# Substitutions in an antibody Fv against Clostridiaceae ferredoxin

Target, ferredoxin from Clostridiaceae: MKLSIEIANMKTNKDINNVKYAITVKEGILACEVKEKRVVSIVFDNYSLTKDDIIDAIEENGYIVTNVL

Starting Fv, numbered sequentially along the heavy (H:) and light (L:) chains: VH: EVQLVESGPALVKPTQTLTLTCSFSGFSLNTRGLALSWIRQPPGKALEWLALITLGNKATYITYSSSLKTRLTISKDTSKSQVVLTMTNMDPVDTATYYCARQIFSSLVSSWYLDLWGRGTLVTVSS VL: QPVLTQPPSASGTPGQRVTISCSGSSSNIGSFGVSWYQQVPGTAPKLLIYGDNNRASGVPDRFSGSKSATSASLAISGLQSEDEADYYCAAEDSSGDDAAVFGGGTKLTVL

Computed backbone of the complex, before any changes:
């Protein structure tokens, strides 16, 4: 399953790395890429993860989700 | 109708702590990317951003002006539809009109903006 | 000094076109959308423009915004006496710890 998430305070390479780490430590993540300044694109196993699990991980690490594309 | 109303003391003595409340109404807190900011404006001077707190996200994100962060605390009580700002050790240079404003983070424009402002409350710091 | 630089004043006569500049850097205007606010004396600021060039609801189309590199501009065509106000630009900034920065403001006088 594919998911794109906009993150308002992902501004620096450090932010990108923090967000990628928060996502990729989850079991079931197949791919994770930042294509634009504030958008992370994720491919994940829908049987082991929900999109809410991914959104929660991002927000729990201090990042503001503004949209789910 | 979306509304923001600031309340607090009009006069504060030097060294005292200022407490300001922003009461808000008329919008859903289920919308992601909503936040409330405090901005101040000394008489005849420019706008200065103070602090931000998110309203609609599951986790709360808070950030402060780097120059004032040791003096500022922001909190919310969404059940009362209120955001509270405290600022310690007030000084006459802190005399300003204090605004709360709704901040929108928009995916369409990769930015934030302040789409609704309260009318402001003047706080005078004087002995 | 404000991180975003605006001329302290501007003027025009009714019907003219006036522009107000906002100069920043790659860490703010060069990377993030610019918003513009109108403040009529004695009142709260009001959003005019967001995301460089999008008008807020209820703002007349004679107000427009643009950006080139690290500089933004607010243009007011068909200038009217009620346009006499202070105008502020704002943007995010990634170079410091502050989430947001304002320009120093421009006082527009309608002659």
């Amino acid at each position: 399953m594919k998911l794109s998430i906009e993150i308002a305070n992902m501004k620096t390479n450090k932010d990108i790395n923090n967000v990628k780490y928060a996502i990729t430590v989850k079991e079931g993540i197949l791919a994770c890429e930042v294509k634009e300044k504030r958008v992370v694109s994720i491919v994940f196993d829908n049987y082991s993860l929900t999109k809410d699990d991914i959104i929660d991980a991002i927000e729990e690490n201090g990042y503001i989700v503004t949209n789910v594309l | 109708e979306v509304q923001l109303v600031e309340s607090g003391p009009a006069l504060v003595k030097p060294t005292q702590t200022l407490t300001l409340t922003c009461s808000f109404s008329g919008f859903s807190l289920n919308t992601r990317g909503l936040a409330l900011s405090w901005i101040r404006q000394p008489p005849g001077k420019a706008l200065e951003w103070l602090a931000l707190i998110t309203l609609g996200n599951k986790a709360t994100y808070i950030t402060y002006s780097s120059s004032l962060k040791t003096r500022l605390t922001i909190s919310k009580d969404t059940s009362k539809s209120q955001v509270v700002l405290t600022m310690t050790n007030m000084d006459p240079v802190d005399t300003a009109t204090y605004y709360c404003a709704r901040q929108i983070f928009s995916s369409l424009v990769s930015s934030w903006y302040l789409d609704l402002w309260g009318r402001g409350t003047l706080v005078t710091v004087s002995s | 000094q404000p991180v975003l630089t605006q001329p302290p004043s501007a003027s025009g006569t009714p019907g003219q076109r006036v522009t107000i500049s906002c100069s920043g850097s790659s860490s703010n205007i060069g990377s993030f959308g610019v918003s513009w606010y109108q403040q009529v004396p004695g009142t709260a600021p009001k959003l005019l423009i967001y995301g460089d060039n999008n008008r807020a609801s209820g703002v007349p189309d004679r107000f427009s915004g643009s950006k080139s590199a690290t500089s933004a501009s607010l243009a007011i065509s068909g200038l009217q006496s009620e346009d006499e106000a202070d105008y502020y630009c704002a943007a995010e900034d990634s170079s410091g710890d502050d989430a947001a920065v304002f320009g120093g403001g421009t006082k527009l006088t309608v002659l």

All structures and outcomes here are computed predictions, and none has been measured in a binding experiment.

## Step 1: H:Asn57→His/H:Ser111→Tyr

This pair is predicted to impair binding relative to the starting design. H:Asn57, in CDR-H2, hydrogen-bonds to Glu59 on a target helix and to the backbone of Val65 (residues without a prefix are the target's). Histidine gives up these bonds and rests against Ile64, while the backbone of H:Lys58 also loses its bond to Glu59.

In CDR-H3, H:Ser111 only grazes Arg38, whereas tyrosine reaches Glu6, Ala8 and Arg38. The added surface may not make up for the lost hydrogen bonds, but the substitutions cannot be judged separately. The starting design remains the current lead.

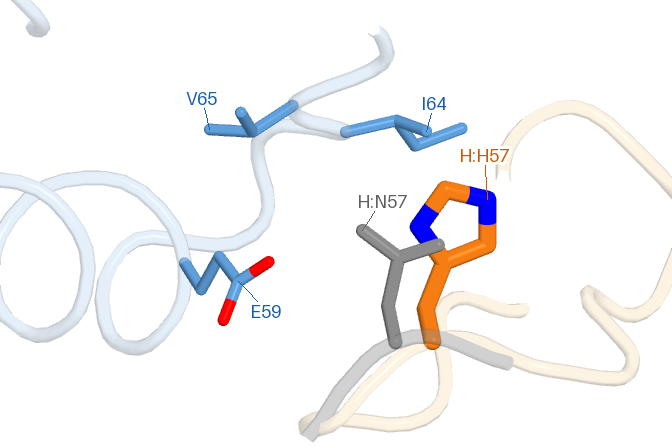
H:Asn57→His near target Glu59, Ile64 and Val65, with the old side chain in gray, the new one in orange and target residues in blue. Each close-up shows one of several predicted models, with close polar atoms joined by dashes; the text follows the consensus of the predictions, so the two can differ.

## Step 2: L:Ala99→Gln

The variant scores far below the current lead and is dropped. L:Ala99, in CDR-L3, makes only marginal contact with Lys11, and with glutamine the complex cannot be modelled with confidence. A longer polar side chain may crowd this part of the loop, though so faint an original contact does not explain so large a loss.

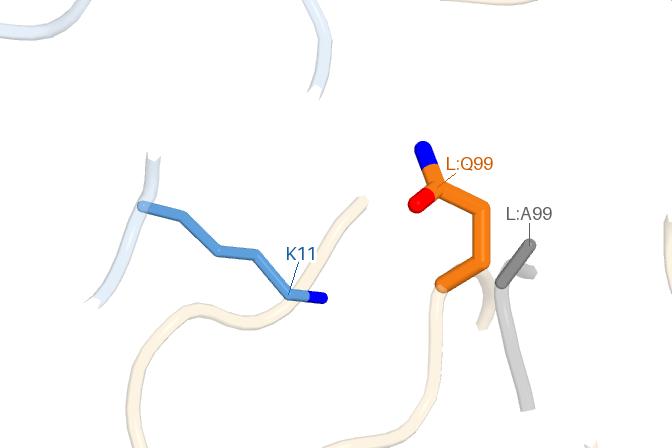
L:Ala99→Gln beside target Lys11.

## Step 3: H:Asn57→Arg/H:Ser106→Thr

Together these substitutions are expected to hurt, and neither is kept. Arginine might seem a natural partner for Glu59, but it replaces a short amide that bonds to both that residue and the Val65 backbone. H:Ser106, in CDR-H3, has no consistent target contact to lose. Disturbing the asparagine's bonds is a plausible cause, although the variant has no reliable pose and threonine may contribute.

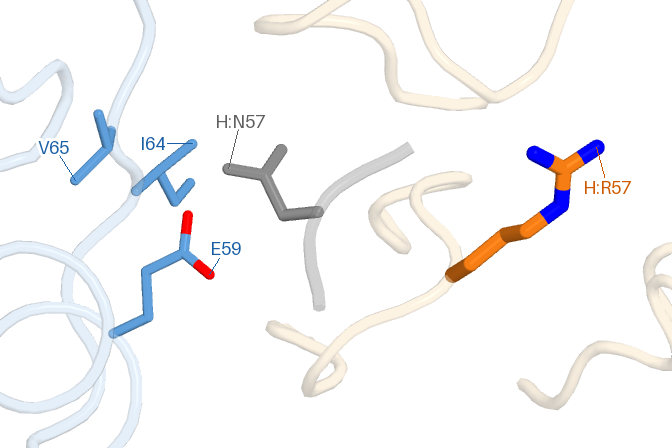
H:Asn57→Arg with target Glu59, Ile64 and Val65, the variant laid onto the earlier design's pose.

## Step 4: H:Tyr61→Pro

Proline is inferior by the score, so the tyrosine stays. The ring of H:Tyr61, in CDR-H2, lies against Gly62 and Ile64 in a target loop. Proline offers much less surface, constrains the backbone and lacks a backbone NH. Lost packing or a distorted CDR-H2 could be responsible, but the variant's placement is too uncertain to say which.

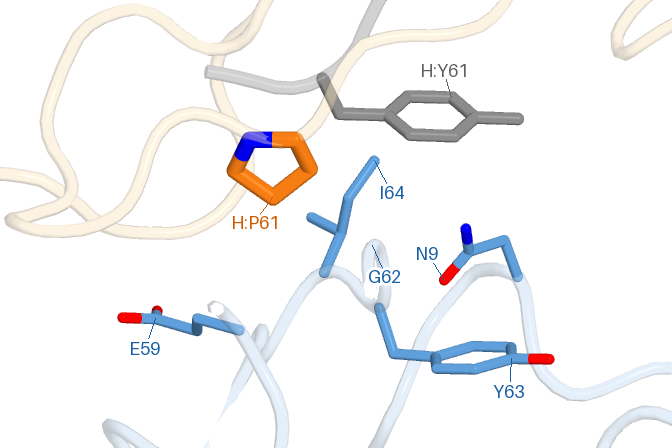
H:Tyr61→Pro with target Asn9, Glu59, Gly62, Tyr63 and Ile64.

## Step 5: H:Ser111→Glu

This substitution is predicted to improve binding, and the variant becomes the current lead. Serine only brushes Arg38, and glutamate makes no persistent target contact in this model. The differences lie nearby: H:Phe105 gains contact with Glu6 and Arg38, while H:Lys58 loses packing against Asp56 and H:Ser107 against Glu6. A negative charge near Arg38 may be favorable, or CDR-H3 may settle in a way that seats the phenylalanine better.

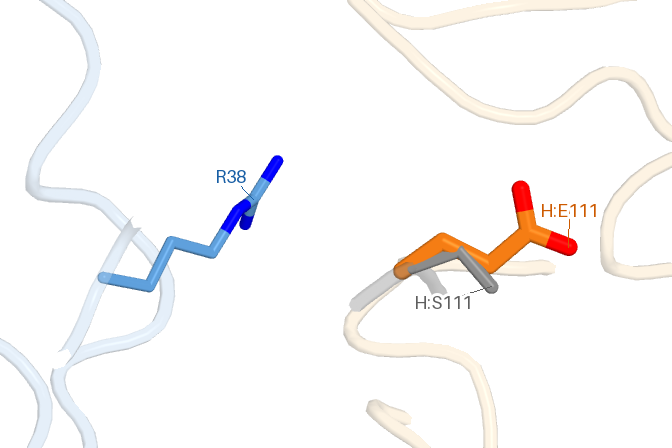
H:Ser111→Glu near target Arg38.

## Step 6: H:Ser106→Asp

Aspartate scores above the current lead and is carried forward along with H:Glu111. Neither the old nor the new side chain touches the target consistently, so contacts do not account for the gain. An effect on the shape or charge of CDR-H3 is possible, since the position lies between the contact residues H:Phe105 and H:Ser107.

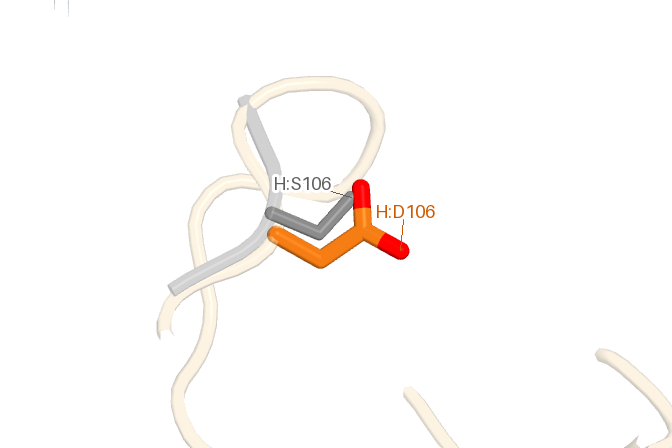
H:Ser106→Asp, with no target residue close enough to be drawn.

## Step 7: L:Asp93→Ser

Predicted binding is essentially unchanged, and the current lead stands. L:Asp93, in CDR-L3, hydrogen-bonds to Lys11 through its backbone, and serine does the same. Elsewhere, H:Tyr61 gains contact with Gly62. Because the bond to Lys11 uses main-chain atoms, the carboxylate appears dispensable despite the nearby positive charge.

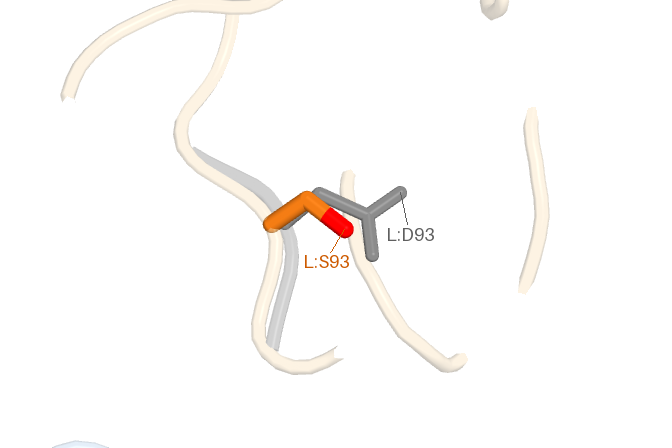
L:Asp93→Ser, with no target residue near enough to show.

## Step 8: H:Asn57→Asp

The variant scores level with the current lead and is not adopted. In the current lead's model, H:Asn57 only skims Glu59, Ile64 and Val65. Aspartate has no steady contact there, and H:Ala59 picks up contact with Gly62. A residue of nearly the same shape may cost little when the asparagine is so loosely engaged.

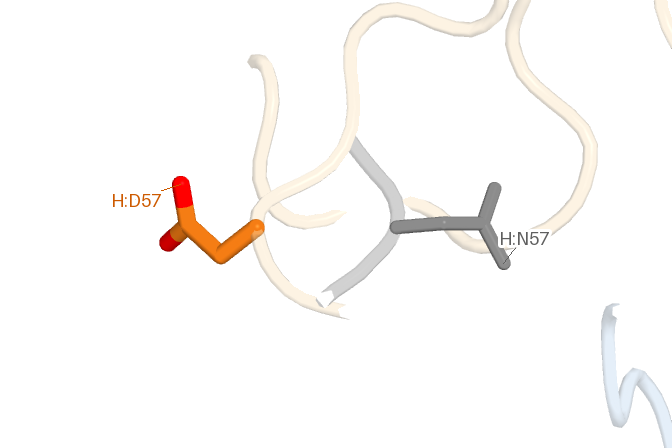
H:Asn57→Asp, with the old binder laid onto the new pose and no target residue close enough to be drawn.

## Step 9: L:Ser31→Lys/L:Phe32→Ala

This CDR-L1 pair is expected to hurt binding and is set aside. Lysine preserves the backbone hydrogen bond from L:Ser31 to Lys37. The ring of L:Phe32, however, lies against Lys11, Lys37 and Arg38, and alanine retains just a trace of contact with Lys37. Hydrogen bonds also disappear between H:Arg32 and Val65, H:Trp112 and Ala8, and L:Asp98 and Lys11, although H:Ala59 gains one to Glu59 and H:Tyr61 meets Gly62.

Aromatic rings suit the long aliphatic stems and positive tips of lysine and arginine, so removing this one is a likely cause. Adding lysine beside a basic patch could also contribute.

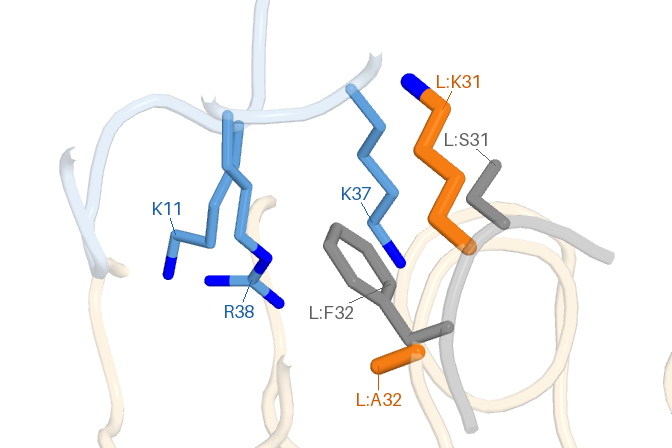
L:Ser31→Lys/L:Phe32→Ala with target Lys11, Lys37 and Arg38.

## Step 10: H:Ile104→Tyr/H:Ser107→Gly

The pair is far inferior by the score, and the current lead is retained. Neither isoleucine nor tyrosine at H:104 makes a steady target contact. H:Ser107 hydrogen-bonds to Glu6 on a target strand, which glycine hardly reaches. The salt bridges that H:Glu111 makes with Lys37 and Arg38 in the current lead also vanish, as does the contact of H:Ala59 with Glu59. A bulkier residue and a more flexible one may together reshape CDR-H3, but their shares of the loss are unknown.

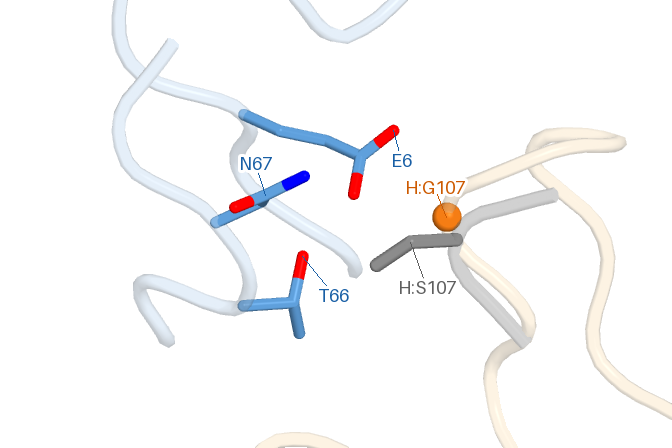
H:Ser107→Gly with target Glu6, Thr66 and Asn67.

## Step 11: H:Phe105→Gln

Glutamine is predicted to impair binding severely and is discarded. H:Phe105 spans Glu6, Ala8, Arg38 and Thr66, joining target strands and loops under one ring. Glutamine touches only Arg38, to which it hydrogen-bonds, and the Fv adopts a different pose. This suggests that the broad nonpolar ring anchors the complex in a way that a flexible amide cannot.

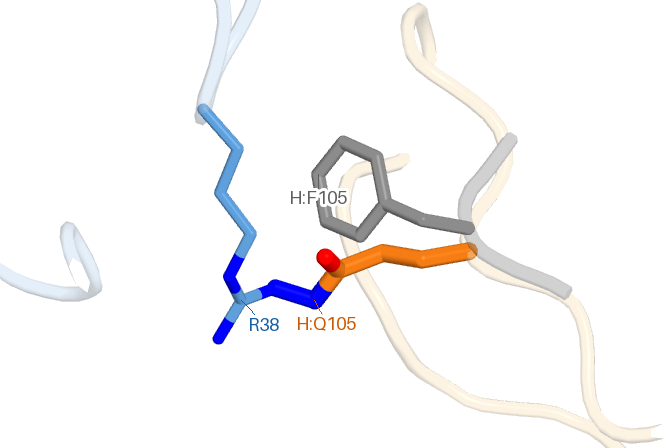
H:Phe105→Gln near target Arg38, with the old binder laid onto the new pose.

## Step 12: H:Glu111→Tyr/L:Asp98→Gln

This variant scores well below the current lead, a large loss, and is not kept. Tyrosine trades the salt bridges from H:Glu111 to Lys37 and Arg38 for glancing contact. In CDR-L3, glutamine keeps the backbone bond of L:Asp98 to Lys11. L:Asp97 gains a salt bridge to Lys11 and H:Ser107 meets Asn67, while L:Asp93 loses its bond to Lys11.

Both substitutions remove negative charge near the target's basic loops. The broken salt bridges are the most visible explanation, but tyrosine is not tested alone.

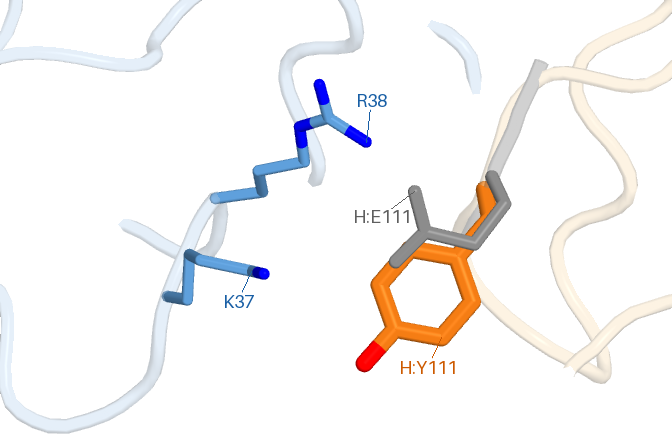
H:Glu111→Tyr with target Lys37 and Arg38.

## Step 13: H:Ala59→Arg/L:Ser94→Leu

These substitutions are expected to help, and both enter the current lead. In CDR-H2, alanine touches only Glu59 of the target, whereas arginine lies along Glu59 and Glu60 and bonds to Glu59 through its backbone. Its charge suits this acidic helix, although no salt bridge is modelled. In CDR-L3, serine's faint contact with Lys11 and Thr12 gives way to leucine packed against Lys11, presumably along its stem.

H:Tyr61 gains contact with Gly62, and L:Gly96 a backbone bond to Lys11. In exchange, H:Arg32 loses its salt bridge to Glu59 and its bond to Val65, and H:Glu111 its bridge to Lys37. Either substitution, or both, could supply the net gain.

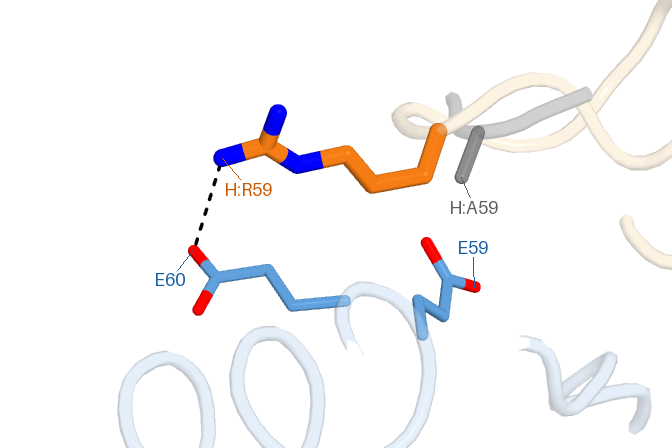
H:Ala59→Arg with target Glu59 and Glu60.

## Step 14: H:Gly56→Thr

Threonine scores below the current lead, so glycine stays. Neither residue makes a lasting target contact, leaving no direct explanation at the interface. Glycine may allow a backbone turn in CDR-H2 that a β-branched residue would strain.

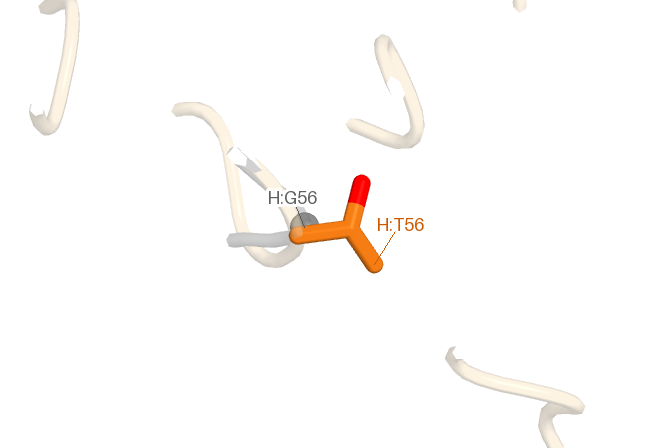
H:Gly56→Thr, with no target residue within drawing range.

## Step 15: H:Asn57→Gly

The substitution is predicted to impair binding and is not carried forward. In the current lead, H:Asn57 again hydrogen-bonds to Glu59 and the Val65 backbone. Glycine makes no regular contact, and H:Arg59 loses its backbone bond to Glu59. H:Arg32 recovers its interactions with Glu59 and Val65, apparently without compensating. Given the neutral result for aspartate, a compact polar side chain may matter here for loop shape as well as for bonding.

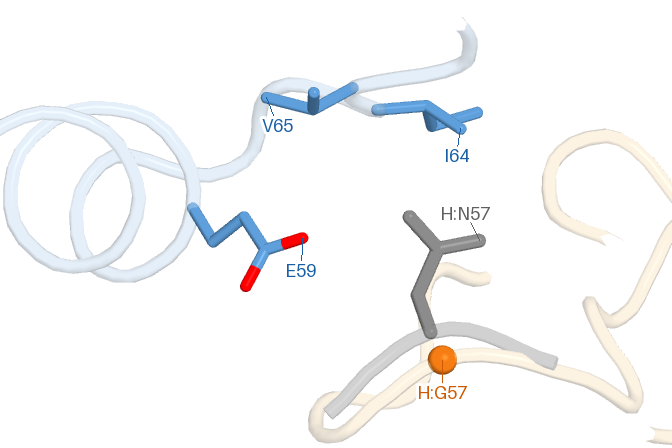
H:Asn57→Gly with target Glu59, Ile64 and Val65.

## Final design

The best design comes from step 13 and carries H:Ala59→Arg/H:Ser106→Asp/H:Ser111→Glu/L:Ser94→Leu. It scores far above the starting design, and its predicted interface is moderately confident.

Final sequence: VH: EVQLVESGPALVKPTQTLTLTCSFSGFSLNTRGLALSWIRQPPGKALEWLALITLGNKRTYITYSSSLKTRLTISKDTSKSQVVLTMTNMDPVDTATYYCARQIFDSLVSEWYLDLWGRGTLVTVSS VL: QPVLTQPPSASGTPGQRVTISCSGSSSNIGSFGVSWYQQVPGTAPKLLIYGDNNRASGVPDRFSGSKSATSASLAISGLQSEDEADYYCAAEDLSGDDAAVFGGGTKLTVL

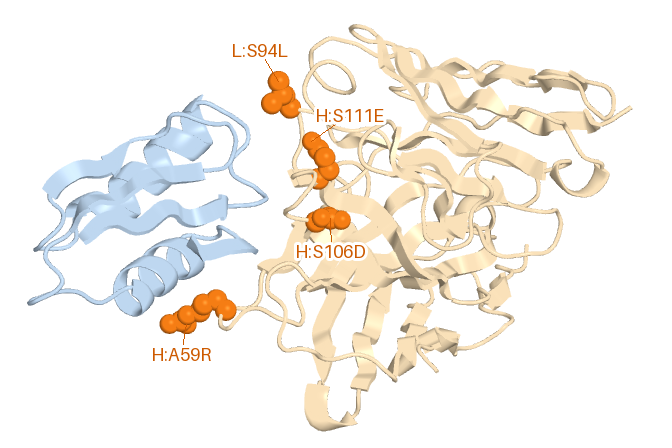
The whole final complex, with the target in pale blue, the binder in pale orange and side chains that differ from the start as orange spheres.

## What this target wants from a binder

The predictions favor aromatic cover over the target's strands and loops. H:Phe105, spanning Glu6, Ala8, Arg38 and Thr66, has the clearest support. H:Tyr61 covers Asn9, Gly62 and Ile64, and H:Trp112, which is not varied, lies against Ala8 and Ile64.

At the basic patch of Lys11, Lys37 and Arg38, they favor acidic residues combined with nonpolar packing. H:Glu111 and L:Glu92 form salt bridges, while L:Phe32 and L:Leu94 supply surface. L:93 bonds through its backbone and tolerates serine. Along the acidic helix, the favored design has H:Lys58 paired with Asp56, H:Arg59 against Glu59 and Glu60, and a compact polar residue at H:57. H:Ser107 provides a hydroxyl for Glu6.

Positions with little or no contact matter too, with the predictions preferring H:Asp106, H:Gly56 and L:Ala99. They argue against replacing the interface aromatics with small or polar residues, and against glycine at H:57. On the weaker evidence of paired substitutions, they also disfavor bulky residues at H:57, tyrosine at H:111, combined changes at H:104 and H:107, and added positive charge facing the basic patch.